# Minibinder variants against the repressor AllR

The target was the HTH-type transcriptional repressor AllR from Gammaproteobacteria.

Target sequence: MALSSAIERAFTILECFGKNQKPLRLADVVDDLGLPKQTVHRLIKQLEGMDLLERDIQPEKFRLGTRMRTLGIASIVSQNQTAFTRAILEDLKNRFEETVNVGVLDNGEVLYIDRVECHWPLRVQLSPGSKVKVHCTAIGKLLLAHLPEPQFAVTLRNLTLEKYTQNTIVDVVALEAECKKIRAQGYSENIGEDLQGLVALAVPVYGEGGKVIAGIAVHAPEARTSLKTMHFHLGALTDAAARLGAALTAGNS

Starting binder sequence: SSKKVPLAFVVDGKIVPIPKEEFEELLKELPPKYREEVIKMYELIEENPDSKKVHPVWIPDVELP

In silico complex, binder last:
């Protein structure tokens, strides 16, 4: 843009990386934005120096840096759309009568970003900001299964499949098969894979471009409910996920 | 204000159930209609040696009035 400020151009560059969701060369950014090459080069170097961009393993490419990830997560957690998202989660909690959680994938782990607790005395303990393993949670397997193919393969290969129970998936081939099942059916289940006696059901939250940006999960003691019982409300869970996805992306449209 | 009591602790990455005496005191503070599910959960934690490794965020707790 002929009259844009350096700040505006810097954010436009960051948005280019966010839109493409893959490492980009300087030339790719120039072609996408139509800005002068020297301007793009200077701004990328500044953004790299601020940890908003970082070098990829391929040294001619860049990706969004750690500082950008931190800001993105903080924005989602602190977003004042909580009034709308809270109402969505409260309705789900009333239908399932169990705790509802929202989580995102962060650096190969699940980060819980919101929750509405059930009213029962016995509950699953989940602290906001907690990180958990991907392979043994309904929400983690869901998020893993919906990664784009190159990222899925790399992430799957780099996971440590620690055994927590006799039901934990500890074999990469078995986990890959589970992810294929999740993609085909559109939901993820956990039957005591994290802690014996806990069950969970999760569905994807879709954002812009049909990309999975989060997961919503119900996580409950098997002593009180069952996956069969939870499945009666799968449609409500999927509908709530769609409403949540719209609410989380409304400012971007 | 409500009081939250965990059913177990994590020590060196392993689950350690709260002592039986503490669990029994917890049950006395619970309305009777909730005791069966809490007992079932505690027994699962206590009796499954393969469940001794757990991530702290999953440890169930009980909210007392």
């Amino acid at each position: 843009m002929a009259l844009s400020s350096a700040i505006e151009r810097a954010f436009t560059i960051l948005e280019c990386f966010g839109k493409n969701q893959k490492p980009l060369r300087l030339a790719d950014v120039v072609d996408d934005l139509g800005l002068p090459k020297q301007t793009v080069h200077r701004l990328i170097k500044q953004l790299e120096g601020m940890d908003l961009l970082e070098r990829d393993i391929q040294p001619e490419k860049f990706r969004l840096g750690t500082r950008m990830r931190t800001l993105g997560i903080a924005s989602i957690v602190s977003q004042n759309q909580t009034a709308f998202t809270r109402a969505i989660l409260e309705d789900l909690k009333n239908r399932f009568e169990e705790t509802v959680n929202v989580g995102v994938l962060d650096n190969g782990e699940v980060l819980y970003i919101d929750r509405v607790e059930c009213h029962w005395p016995l509950r699953v303990q989940l602290s906001p900001g907690s990180k958990v393993k991907v392979h043994c949670t309904a929400i983690g397997k869901l998020l893993l299964a919906h990664l784009p193919e190159p990222q899925f393969a790399v992430t799957l290969r780099n996971l440590t499949l620690e055994k927590y129970t006799q039901n934990t998936i500890v074999d990469v081939v078995a986990l890959e098969a589970e992810c294929k099942k999740i993609r085909a059916q559109g939901y993820s289940e956990n039957i005591g894979e994290d802690l014996q006696g806990l069950v969970a059901l999760a569905v994807p939250v879709y954002g812009e471009g049909g990309k999975v940006i989060a997961g919503i999960a119900v996580h409950a003691p098997e002593a009180r409910t069952s996956l069969k019982t939870m499945h009666f409300h799968l449609g409500a869970l999927t509908d709530a996920a769609a409403r949540l996805g719209a609410a989380l992306t409304a400012g971007n449209s | 204000s409500s009081k939250k009591v965990p059913l177990a602790f994590v020590v060196d990455g392993k689950i350690v159930p709260i002592p039986k005496e503490e669990f029994e005191e917890l049950l006395k503070e619970l309305p009777p209609k909730y005791r069966e599910e809490v007992i079932k959960m505690y027994e699962l934690i206590e009796e499954n040696p393969d469940s001794k490794k757990v991530h702290p965020v999953w440890i169930p707790d009980v909210e007392l009035p």

All structures and binding effects described here were predicted by computation rather than measured in a laboratory.

## The second helix and the interface loop

Round 1 introduced L44P into the binder's second helix, where leucine rested against target Q196. The mutation was predicted to be strongly deleterious, and the starting design remained the template. No reliable pose emerged. Proline lacks a backbone amide hydrogen and probably distorted the helix.

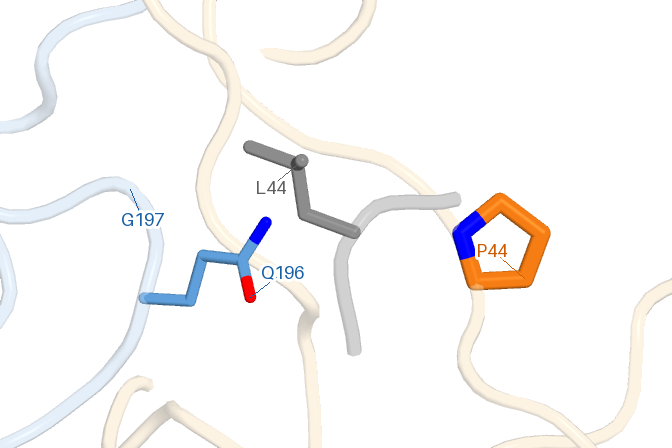
L44P is overlaid on the earlier design's pose, with the old side chain in gray, the new one in orange, and target Q196 and G197 in blue. These views use one predicted model apiece and draw its polar contacts as dashes; the text counts only contacts that most of the models share.

Round 2 combined M41F and W58V. The methionine had touched target L122, L195 and G197, and the tryptophan target L126, L198 and H219. The pair underperformed the template in silico and was dropped. The variant could not be placed with confidence, leaving no contacts to implicate either mutation.

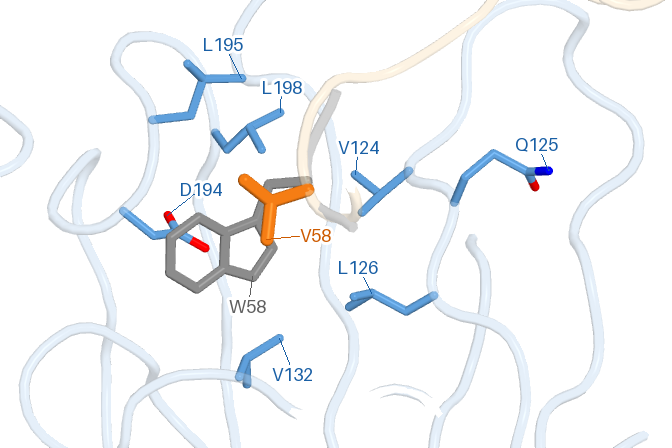
W58V is shown with target residues including L126, V132 and L198.

In round 3, K4Y replaced a lysine that formed a salt bridge with target E117 near the like-charged R123, and V57I enlarged a valine lying against target V132. The calculation heavily disfavored the pair, so neither was kept. The pose was uncertain. Losing the salt bridge or crowding the loop might have contributed, but the effects could not be separated.

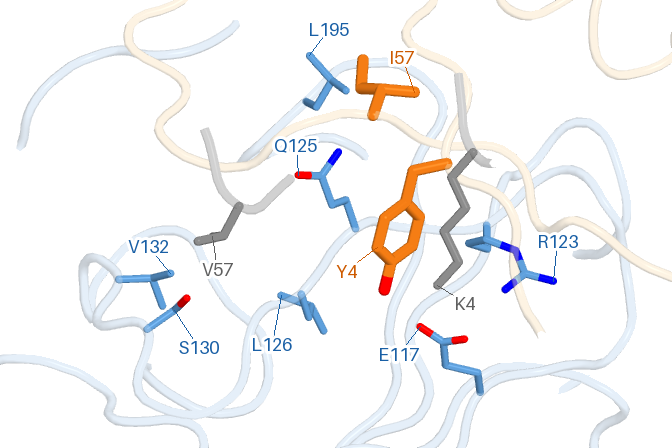
V57I and K4Y are overlaid on the earlier design's pose near target E117, R123 and V132.

Round 4 tested W58N alone, removing the ring that met target L126, L198 and H219. It was predicted to be neutral, and the template stood. Asparagine still touched target L126 and hydrogen-bonded to D194, suggesting that a polar contact could offset the lost aromatic packing.

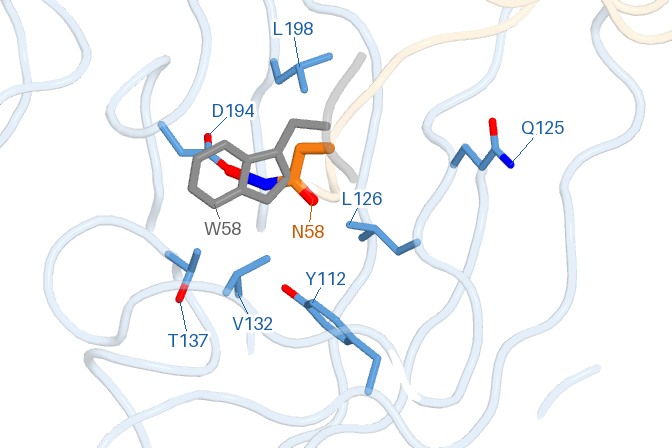
W58N is shown with target residues including L126, D194 and L198.

Round 5 paired V57E with W58M, replacing the valine against target V132 and the tryptophan against target L126, L198 and H219. This variant outperformed the starting design in silico and became the template. Binder E57 made a backbone hydrogen bond with target L126, and both touched and hydrogen-bonded to target S130. Binder M58 lay against target L126 and D194, while binder I59 lost its backbone pairing with target Q125. Flexible side chains may have suited this partly polar surface, although neither mutation could be credited alone.

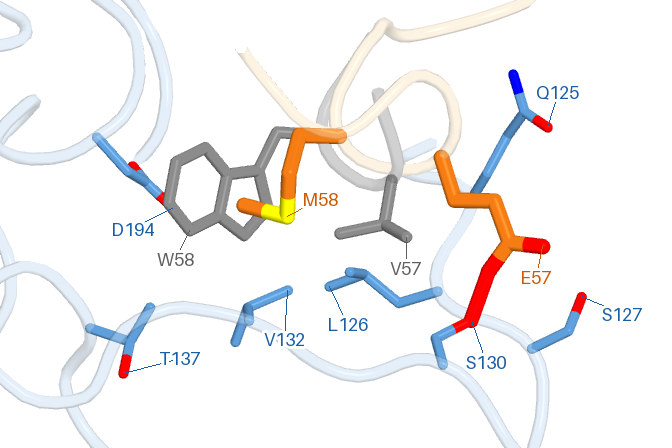
W58M and V57E appear beside target L126, S127, S130 and D194.

Round 6 made I59Y, at a loop residue whose backbone still had a hydrogen bond to target Q125. Predicted to be harmful, it was discarded. Tyrosine only grazed target R123, Q125 and L195. Binder K4 gained a hydrogen bond to target Q125, but binder E57 lost its backbone bond with target L126, and binder M41 its contact with target L198. The ring may have shifted the loop without adding useful packing.

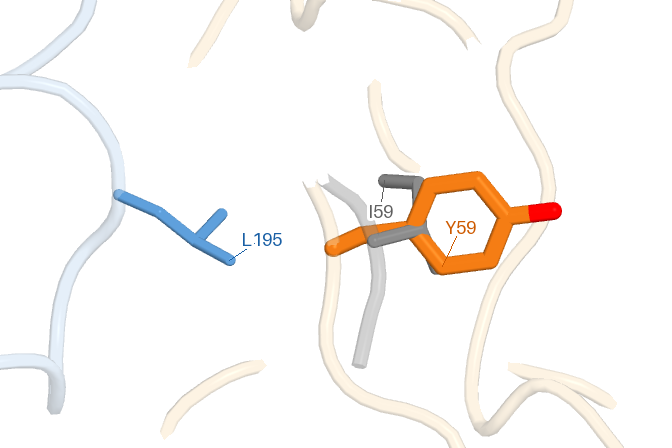
I59Y is shown with target L195.

## The paired strand and the helix contact

Round 7 placed D61H in the binder's fourth strand, where aspartate paired through its backbone with target R123 and touched Q125. The calculation showed no clear preference, and the template was unchanged. Histidine kept both contacts and added a hydrogen bond to target Q125. That gain was perhaps canceled by the loss of backbone bonds from binder E57 and I59.

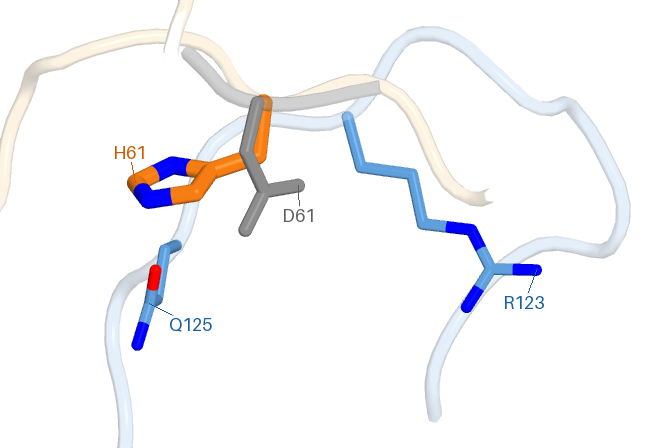
D61H appears beside target R123 and Q125.

Round 8 replaced the same aspartate, next to target R123 and Q125, through D61F. The mutation was favored by the calculation and carried forward. Phenylalanine preserved the strand pairing and lay across target R123, V124 and Q125, while binder E57 gained packing against target L126. The same loop backbone bonds disappeared as with histidine, so broader packing was the likely advantage.

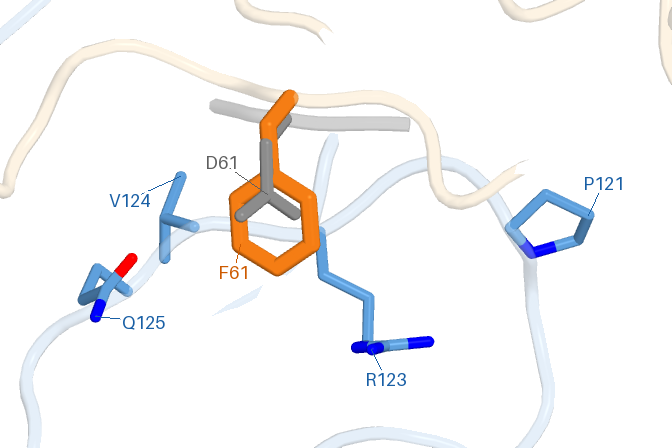
D61F is shown with target P121, R123, V124 and Q125.

In round 9, L44V shortened a leucine that by then only brushed target Q196 and G197. It was predicted to be beneficial and entered the template. Valine settled against target Q196. Around target Y164, binder K52 gained a backbone hydrogen bond, and binder K52 and V54 took over the packing from K53. Binder V38 lost contact with target L122, and binder H55 a hydrogen bond to target K131. A smaller residue that, unlike proline, preserved helical hydrogen bonding may have let the binder sit better.

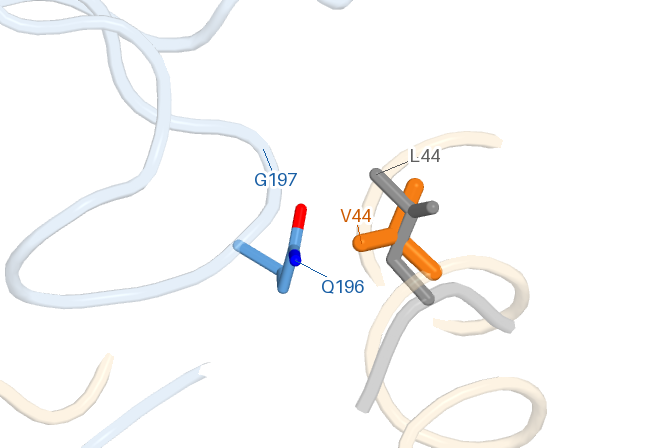
L44V appears beside target Q196 and G197.

Round 10 tested E63Q at a glutamate that paired with the backbone of target P121 and formed a salt bridge while resting against R123. The change was predicted to be harmless but offered no gain, so it was not retained. Glutamine kept the pairing and packing, suggesting that the charge was dispensable. Elsewhere, binder E37 gained contact with target L122, and binder K52 lost its hold on target Y164.

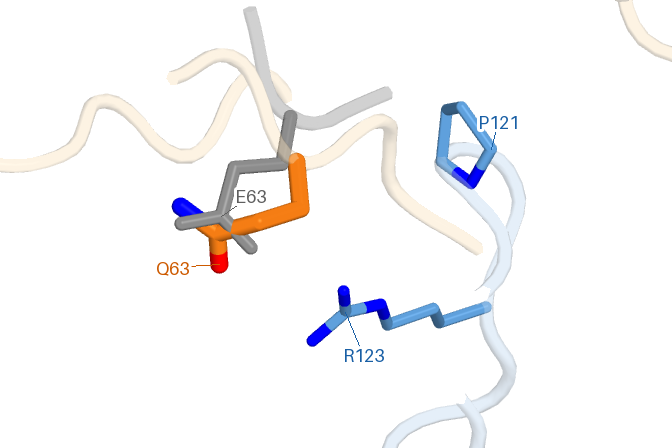
E63Q is shown with target P121 and R123.

Round 11 enlarged the ring lying across target R123, V124 and Q125 with F61W. The variant underperformed by a wide margin in silico, and phenylalanine stayed. Tryptophan kept the backbone bond but lost the packing, probably because it was too bulky to lie the same way. Binder K52 and V54 also lost interactions with target Y164. A salt bridge from binder K53 to target E162 and the restored bond from binder H55 to target K131 apparently did not compensate.

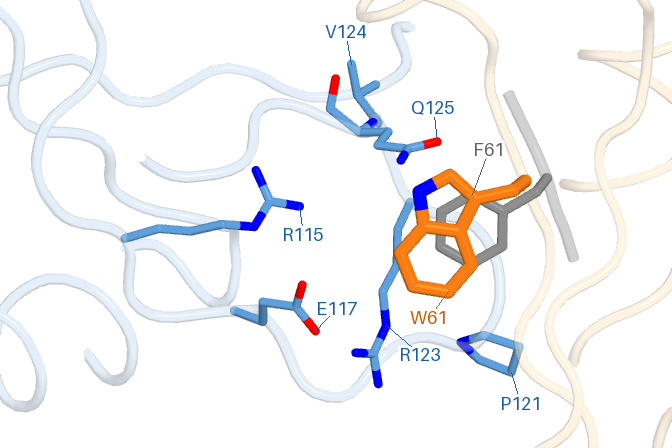
F61W is shown with target residues including R123, V124 and Q125.

## The interface loop and its surroundings

Round 12 introduced K53P at a loop lysine that made only glancing contact with target Y164. Predicted to be helpful, the mutation joined the template. Proline's contact was equally faint. Binder M58 gained packing on target V124, whereas binder H55 lost contact with target V132, and binder E57 lost its packing on target Q125 and hydrogen bond to S130. These contacts did not explain the gain, though proline may have stiffened the loop in a suitable shape.

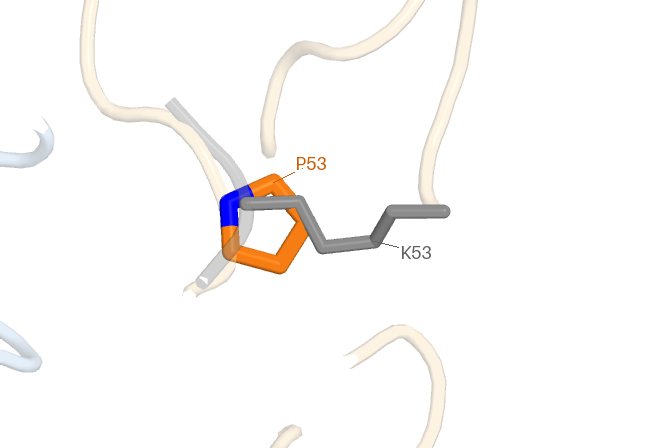
K53P is shown with no target residue near enough to be drawn.

Round 13 trimmed a third-strand isoleucine that scarcely reached target L195, giving I15V. The effect was predicted to be neutral, and isoleucine was retained. Valine also only skimmed that residue, so the position probably contributed little to the interface.

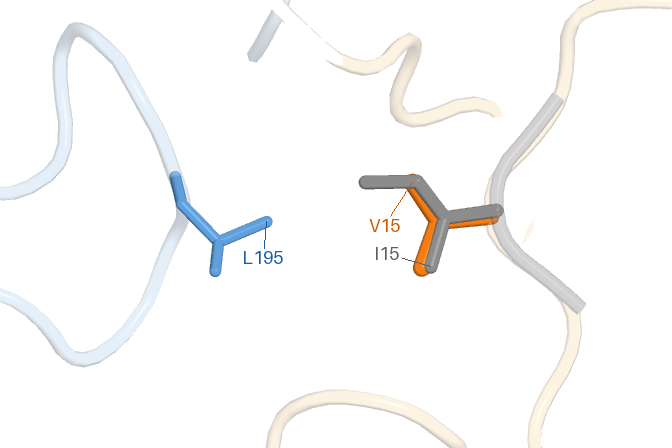
I15V is shown with target L195.

Round 14 combined V54W and P60E. The valine had nestled against target C136, Y164 and D194, and the proline against target L195. The pair was strongly disfavored by the calculation and set aside. Tryptophan reached target V132, T137, Y164, D194 and L195, glutamate still met target L195, and binder M41 gained contact with target G197. However, binder E57 lost its bond to the backbone of target S127, and binder M58 its contact with target D194. The large ring may have displaced the loop, or a flexible, charged residue may have been a poor substitute for proline beside a leucine.

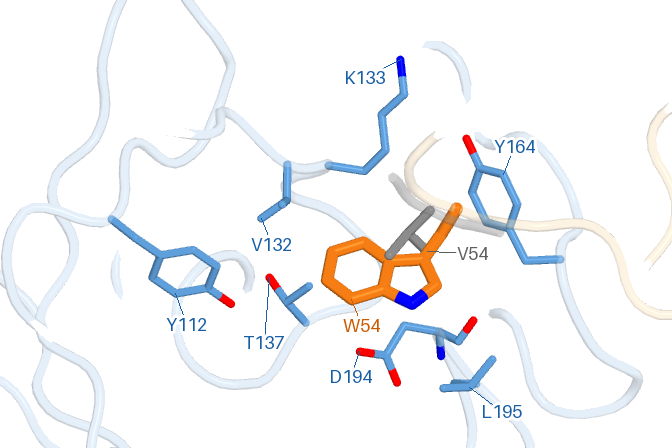
V54W appears among target residues including V132, T137, Y164, D194 and L195.

Round 15 paired S51A, at a serine loosely adjoining target Y164, T165 and Q196, with E57D, at a glutamate hydrogen-bonded to target S127. The variant roughly matched the template in silico and did not replace it. Alanine only brushed target Y164, and aspartate target Q125. The lost bonds to target S127 therefore seemed nonessential, at least in this combination.

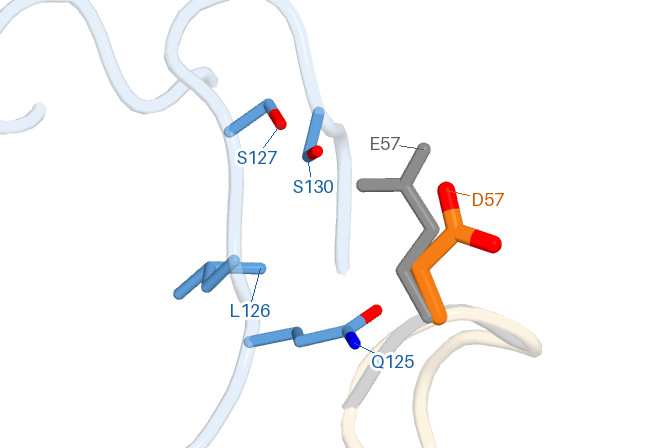
E57D is shown with target Q125, L126, S127 and S130.

## The whole interface

The best design was the template from round 12, carrying L44V, K53P, V57E, W58M and D61F. It far outperformed the starting design in silico.

Final binder sequence: SSKKVPLAFVVDGKIVPIPKEEFEELLKELPPKYREEVIKMYEVIEENPDSKPVHPEMIPFVELP

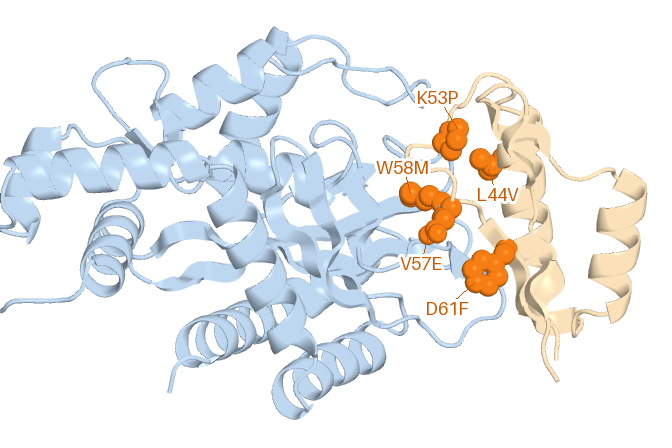
The final complex shows the target in pale blue and the binder in pale orange, with side chains that differ from the start as orange spheres.

The predictions favored a binder strand paired through positions 61 and 63 with the backbone of target R123 and P121. Position 61 did best with a medium-sized hydrophobic ring, phenylalanine, while position 63 accepted glutamate or glutamine. Binder L30, Y34, M41, P60 and V62 covered target W120, P121, L122 and L195 with largely nonpolar side chains, and binder E37 formed a salt bridge with target R224, although none of these was mutated alone.

In the binder's helix and loop, the calculations preferred valine at 44 against target Q196, proline at 53, and glutamate with methionine at 57 and 58, where a large aromatic appeared unnecessary. Binder K52 and a compact V54 held the modeled loop against target Y164. The predictions argued against proline at helical position 44, tyrosine at 59 and tryptophan at 61. They also disfavored three combinations whose members were not tested separately: M41F with W58V, K4Y with V57I, and V54W with P60E.